Biochemist: What is the target, and where does the binder sit?

Structural biologist: It is a Cohaesibacter ferredoxin, possibly just one domain. The site is mostly helices and loops, with hydrophobic patches among charged side chains. All structures and binding effects here come from scoring modelled interfaces, not from measurement.

Biochemist: The target sequence is: MQQLRDELDQCGFFLRGGFHPAPADDVPPLPDGQSTRTILLIGSVGPHMWRAFQKDRRASPDPLDDWTARKLAAMAKQIGAHAVFPFDRPYYPFQRWVKKAGNCFQSPLRIEIHPVYGLWHATRGALLFSERLALPKAEKAQHPCKACVGTPCLHVCPVGAFSAKGLDIALCATHLAGPDSEDCMTNGCLARRACPVGRDYQLLPEQAAFHMQALRKYHAEII

The 64-residue minibinder starts as: MKLTKEEIKEGVEILEQFGYIDGDFTEKELEFIVRNEAKKSKDFKELKKKLEVVFIWIQKYLNM

A model of the two together, with the target as the first chain:
């Protein structure tokens, strides 16, 4: 476990937690057909991942996904685990898995909020084991939004995509494709940046721009 | 296009089958997504394709 944590840390990844799957969790079996008895969720944090990725990236249509797969698959092989990713087909219910693993809470922006990292983390993948491993215990942390004053994330979106009624995906996607999106496309989601929790982990502008470009391009390419 | 209640339910189930949604989005939020995509669709077959695009977009959004 500590060797895995050290290797994850070198990539700017972190162990979010894990659980022992029940059938309703829809965790796949291992490739050899054995049941998955432990799943560990792997996240990235802030600029640390971006710096590691930039040192070792290769040209490809999806360079961050490819780098992530390369790193986690190598780690999984060393420890007899199997890696799965949010970009795998068929798609896995990572949001359900992350919530079951603990340590994060739902924010008004739907991005999970971490008590330390704020909104500045993402799910990178999961490691599946046929063994029933001892799990890291989830810390009992307070929901960061319960101490939040004024919910600034709900009041700064230039097109009002976030409200008490939820996320209006069409408003956001249309805005990102349009001419007035320069701040979001250059510096990242304005609503995300308004959150005061975890500011030390805020993405670098080029990192944020990379993700915003993927978000804009992907929707436009398919429709 | 206008959807029947049954078509709205099927659209919601499609989004749920892709594993988004227990606890991230309410049924009302999913219905809102389905209705918005239906406005851009000429039939239910086209709508189903668009719901997969919406799923992929959400996945990329949540994992920025």
């Amino acid at each position: 476990m500590q060797q895995l944590r050290d290797e994850l840390d070198q990539c700017g990844f972190f162990l979010r937690g894990g659980f022992h799957p029940a059938p309703a969790d829809d965790v796949p079996p291992l490739p050899d057909g054995q049941s998955t008895r432990t799943i560990l969720l792997i996240g990235s944090v802030g600029p640390h991942m971006w710096r590691a990725f930039q040192k070792d990236r290769r040209a490809s249509p999806d360079p961050l996904d490819d780098w992530t797969a390369r790193k986690l698959a190598a780690m999984a092989k060393q420890i007899g685990a199997h890696a799965v990713f949010p970009f795998d087909r068929p798609y896995y219910p990572f949001q359900r898995w992350v919530k079951k693993a603990g340590n994060c809470f739902q924010s008004p922006l739907r991005i999970e909020i971490h008590p330390v990292y704020g909104l500045w983390h993402a799910t990178r993948g999961a490691l599946l084991f046929s063994e029933r491993l001892a799990l890291p215990k989830a810390e009992k942390a307070q929901h960061p939004c319960k101490a939040c004053v004024g919910t600034p994330c709900l009041h700064v979106c230039p097109v009002g995509a976030f409200s008490a009624k939820g996320l209006d995906i069409a408003l956001c996607a249309t805005h990102l494709a349009g001419p007035d999106s320069e701040d979001c496309m250059t510096n990242g989601c304005l609503a995300r940046r308004a959150c005061p929790v975890g500011r030390d982990y805020q993405l670098l502008p080029e990192q944020a721009a990379f993700h915003m470009q993927a978000l804009r391009k992907y929707h436009a390419e398919i429709i | 296009m206008k959807l029947t209640k049954e078509e709205i339910k099927e659209g919601v189930e499609i989004l749920e089958q892709f594993g988004y949604i227990d606890g991230d989005f309410t049924e009302k939020e999913l219905e809102f997504i389905v209705r918005n995509e239906a406005k851009k669709s000429k039939d239910f077959k086209e709508l189903k394709k668009k719901l997969e695009v919406v799923f992929i977009w959400i996945q990329k959004y949540l994992n920025m």

Each variant is compared with the best so far, the reference. What do the binder substitutions F25A and Y61K do?

Structural biologist: Loop residue F25 rests against target R110. Y61, in helix 3, nestles among target I111, F162, L167 and L215 and hydrogen-bonds to the L109 backbone. Computed binding goes down sharply, and no reliable pose emerges. Losing both rings and putting a charge into hydrophobic surroundings is probably costly, though the effects cannot be separated.

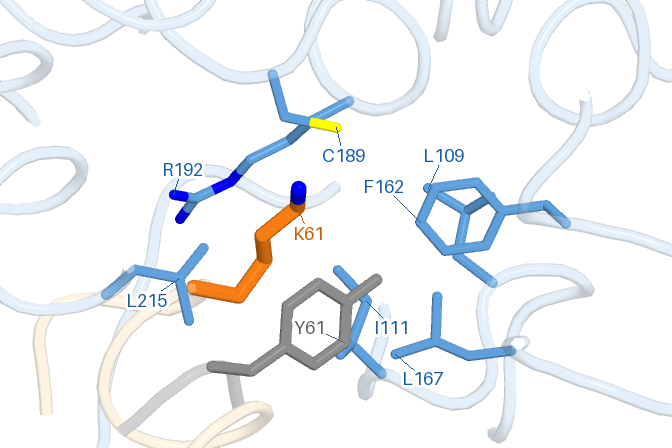
Y61K near target L109, I111, F162, L167 and L215, with the old side chain gray, the new orange and target residues blue. The close-ups each come from a single predicted structure, whose polar contacts are dashed; the description keeps to bonds found in a majority of the models.

Biochemist: What about F18V, I33V and M64D?

Structural biologist: In the binder's loops, F18 contacts target Y91, while M64 lies against target R192 and H211. I33, in helix 2, has no steady partner. This variant ranks far lower. It cannot be placed confidently, so lost hydrophobic contact is only a possible explanation.

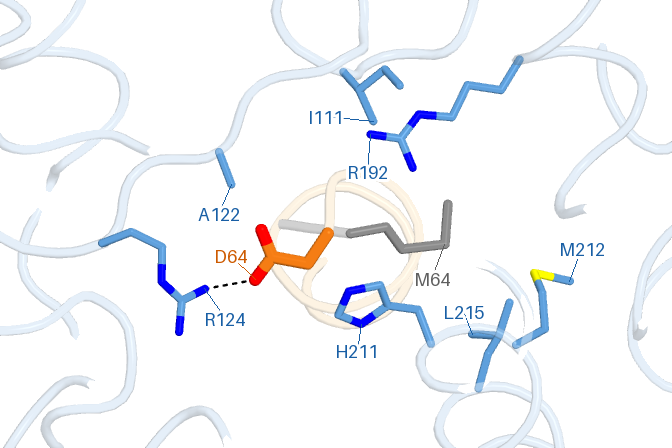
M64D among target R124, R192, H211 and M212.

Biochemist: And D22G, V53R and L62V?

Structural biologist: Loop residue D22 forms a salt bridge with target R96. In helix 3, V53 meets target I222, and L62 meets target Q95, R110 and I111. The prediction is about level. G22 loses contact and V62 only grazes its neighbours, but R53 hydrogen-bonds to the backbone of target E221, perhaps compensating. The start remains the reference.

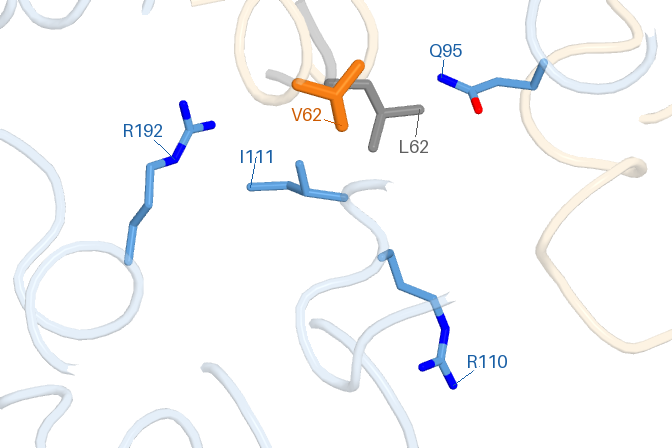
L62V beside target Q95, R110, I111 and R192.

Biochemist: How do Y20L and D24P fare?

Structural biologist: Both are loop positions. Y20 brushes target Q95. D24 makes a salt bridge to target K99 and backbone hydrogen bonds to Q106 and R110, and sits near the acidic E112. The variant comes out far ahead in the prediction and becomes the reference. L20 still only brushes Q95, whereas P24 settles against it and keeps the R110 bond. Binder D22 trades target R96 for a backbone bond to K99. Proline may relieve charge repulsion and stiffen the loop, but neither substitution is tested alone.

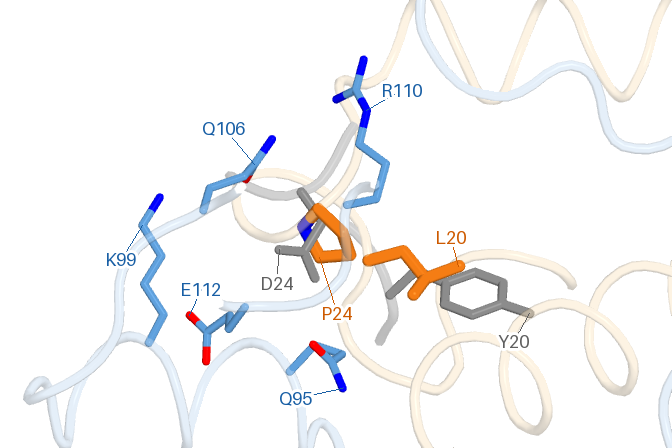
D24P and Y20L with target Q95, K99, Q106, R110 and E112.

Biochemist: What does E37I do?

Structural biologist: E37, in helix 2, hardly reaches target I222. Computed binding goes up, and the substitution is kept. I37 contacts target A170, while binder F32 and I33 engage target D168 and I169, respectively. A nonpolar side chain probably helps this helix lie against that stretch.

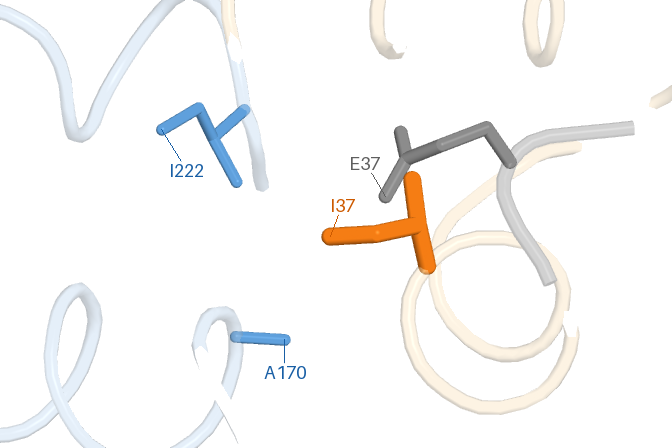
E37I near target A170 and I222.

Biochemist: And F25H with I33P?

Structural biologist: F25 leans on target R110, and I33 now on target I169. The pair is inferior by the score. H25 retains its partner, but P33 scarcely touches I169, and binder P24 stops resting on R110. Proline may distort helix 2, although histidine could share the blame.

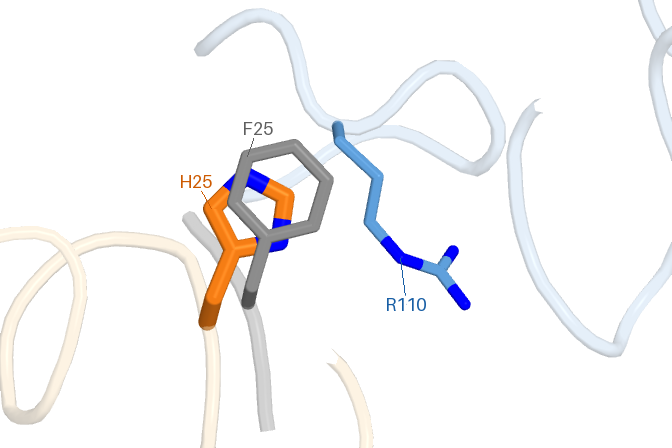
F25H beside target R110.

Biochemist: What happens with W57F?

Structural biologist: W57, in helix 3, sits among target L167, I169, C172, L215 and I222, and hydrogen-bonds to the L215 backbone. The ranking hardly moves, so tryptophan stays. F57 lacks that bond but contacts target I169, L176, L215 and I222, suggesting that a hydrophobic ring is enough.

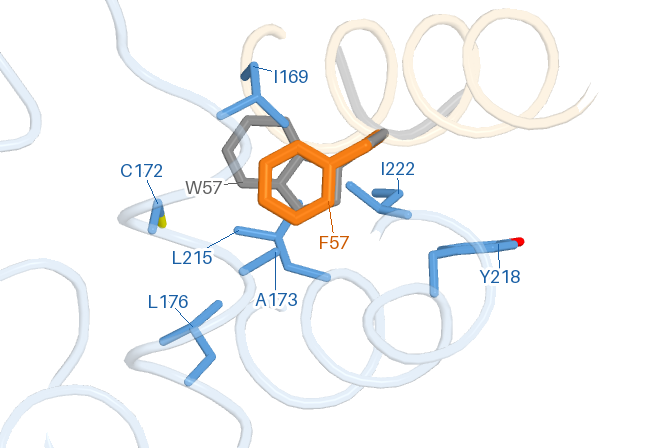
W57F among target I169, C172, L176, L215 and I222.

Biochemist: And W57F combined with F55K and L62K?

Structural biologist: W57 has those same partners, F55 touches target Y91, and L62 lies against target Q95, R110 and I111. Computed binding is essentially unchanged, and none is kept. F57 still occupies the hydrophobic patch and K55 loses contact. K62 hydrogen-bonds to Q95 and the R110 backbone and pairs with target E112, so polar bonds may offset lost packing.

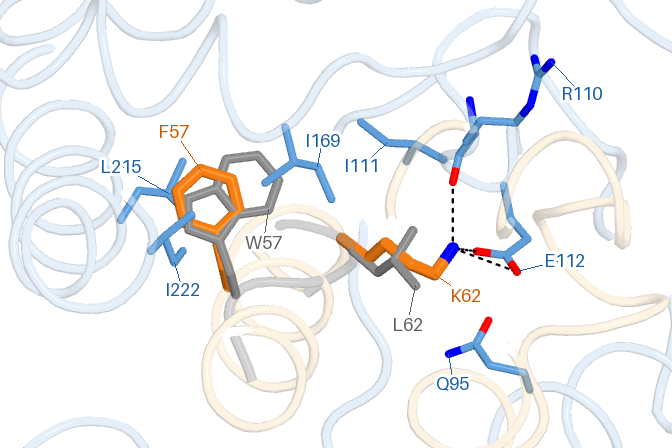
W57F and L62K with target Q95, R110, E112, I169 and L215.

Biochemist: What about E16D, K40Y and F55L?

Structural biologist: E16, in helix 1, has no stable contact. K40, in helix 2, meets target I223, and F55 meets target Y91. This variant ranks higher, and all three carry forward. D16 skims target R96, L55 keeps Y91, and Y40 spans target I223 and A170, which binder I37 releases. Binder F18 also gains backbone hydrogen bonds with target F94 and Q95. The broad tyrosine ring may help, but the credit belongs to the set.

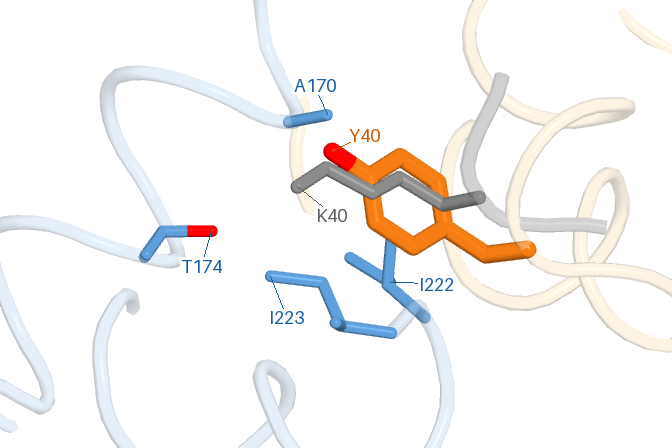
K40Y near target A170, T174, I222 and I223.

Biochemist: How does E29W compare?

Structural biologist: E29, in helix 2, forms a salt bridge with target R110 and touches G166. The variant comes out behind in the prediction. W29 lies against target R110, G166 and L167, but the added surface apparently cannot replace the charge pair.

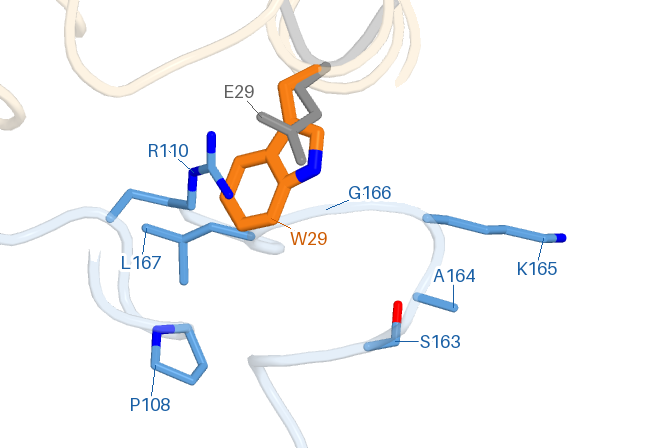
E29W beside target R110, G166 and L167.

Biochemist: And N36E with Q59R?

Structural biologist: N36, in helix 2, hydrogen-bonds to target D168. Q59, in helix 3, lightly touches target P86, F87 and Y91. The result is roughly a tie, and the reference stands. R59 rests on P86 and F87 and forms a salt bridge with target D65, while E36 puts a negative charge beside D168. The two effects may cancel.

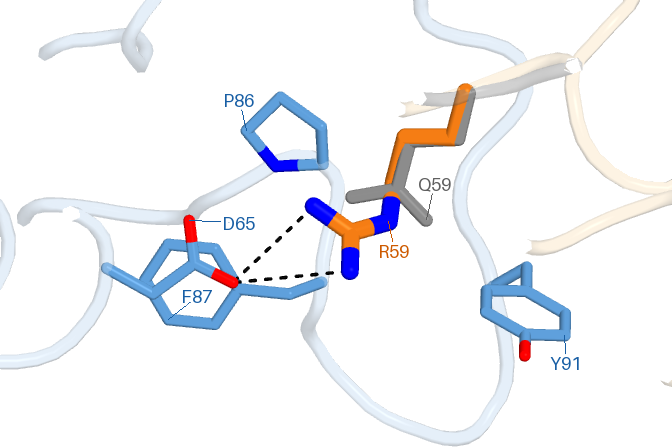
Q59R with target D65, P86, F87 and Y91.

Biochemist: What does D22F do?

Structural biologist: In this reference, D22 touches target R96 and bonds through its backbone to target K99. The variant ranks about the same and is not kept. F22 merely grazes K99, so those contacts seem dispensable.

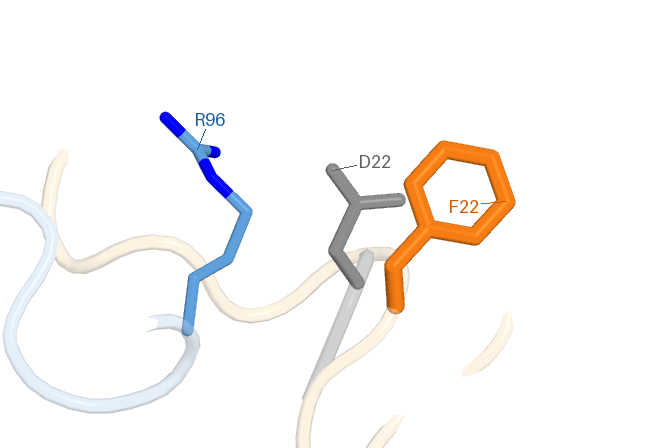
D22F near target R96.

Biochemist: And D22E?

Structural biologist: From the same contacts with target R96 and K99, computed binding holds steady, so aspartate stays. E22 keeps only the backbone bond to K99. Together with the glycine and phenylalanine variants, this suggests that the side chain matters little.

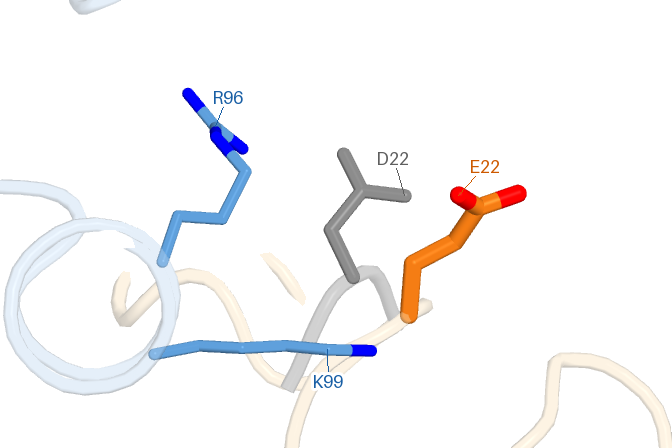
D22E near target R96 and K99.

Biochemist: How about L20Q, F32K and I33W?

Structural biologist: L20 now rests on target Q95, F32 on target K165 and D168, and I33 on target I169. Computed binding goes down. Q20 keeps only a glancing contact and K32 has no steady one, although W33 retains I169 and hydrogen-bonds to the backbone of target L167. Binder Y40 also loses target A170. Lost packing probably outweighs the new bond, but no single cause is isolated.

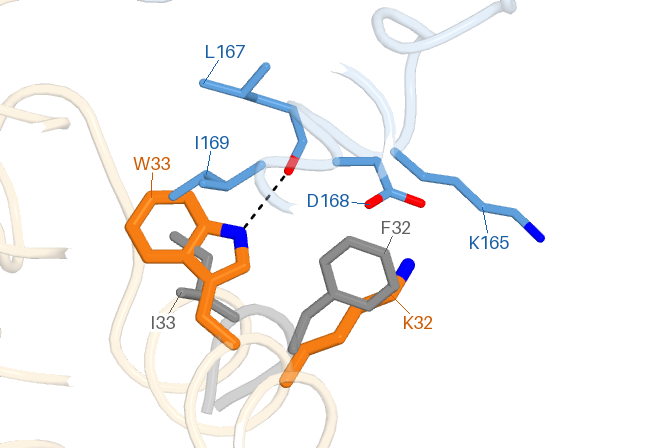
I33W and F32K with target K165, L167, D168 and I169.

Biochemist: And Y61L with L62H?

Structural biologist: Y61 bonds to the backbone of target L109 amid I111, F162, L167 and L215, while L62 meets target Q95, R110 and I111. The pair is about equal by the score and is not adopted. L61 keeps I111 and L215 and gains a backbone bond to target R192. H62 touches I111 and bonds to the R110 backbone. Leucine may preserve hydrophobic contact that lysine at 61 could not, though each came with another substitution.

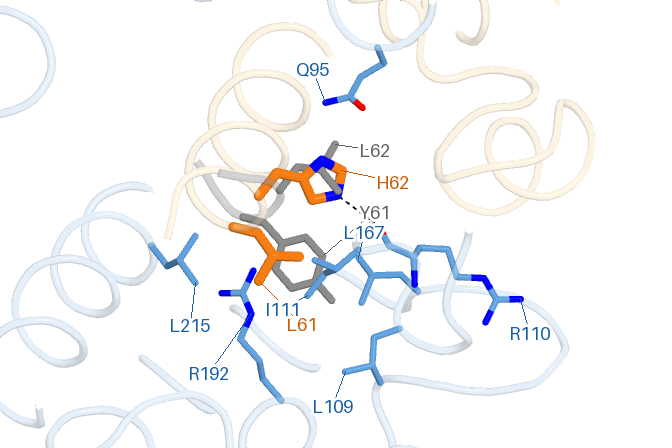
Y61L and L62H among target L109, R110, I111, R192 and L215.

Biochemist: Which design ranks highest overall?

Structural biologist: The one carrying E16D, Y20L, D24P, E37I, K40Y and F55L. It is far superior to the start by the score, and its interface is confidently predicted.

Its sequence is: MKLTKEEIKEGVEILDQFGLIDGPFTEKELEFIVRNIAKYSKDFKELKKKLEVVLIWIQKYLNM

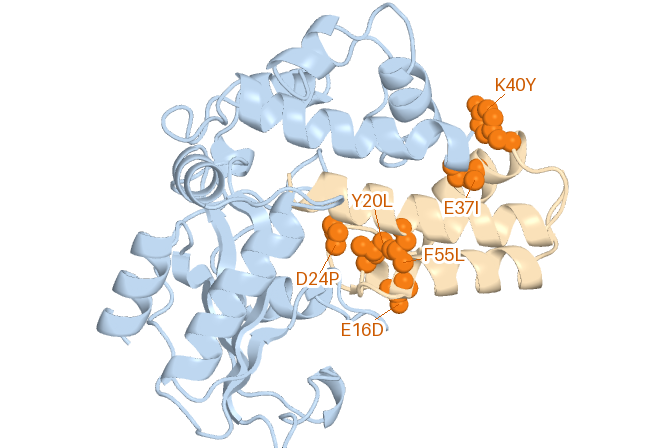
The whole complex, with the target pale blue, the binder pale orange and side chains that differ from the start as orange spheres.

Biochemist: So what does this target want from a binder?

Structural biologist: The predictions favor hydrophobic side chains on helix 3: tryptophan or phenylalanine at 57 against target I169, L215 and I222, and tyrosine or perhaps leucine at 61 against target I111 and L215. On helix 2, they favor glutamate at 29 for target R110, isoleucine at 37, and nonpolar or aromatic residues at 32, 33 and 40, facing target K165 to A170. In the binder's loop, they favor L20 with P24 near target Q95. Binder positions 22, 55 and 62 appear tolerant.

The predictions argue against trading the salt bridge at 29 for bulk. Less certainly, because these changes came in groups, they also disfavor acids at 24, 36 or 64, lysine at 32 or 61, proline within helix 2, and stripping the rings from 18 and 25.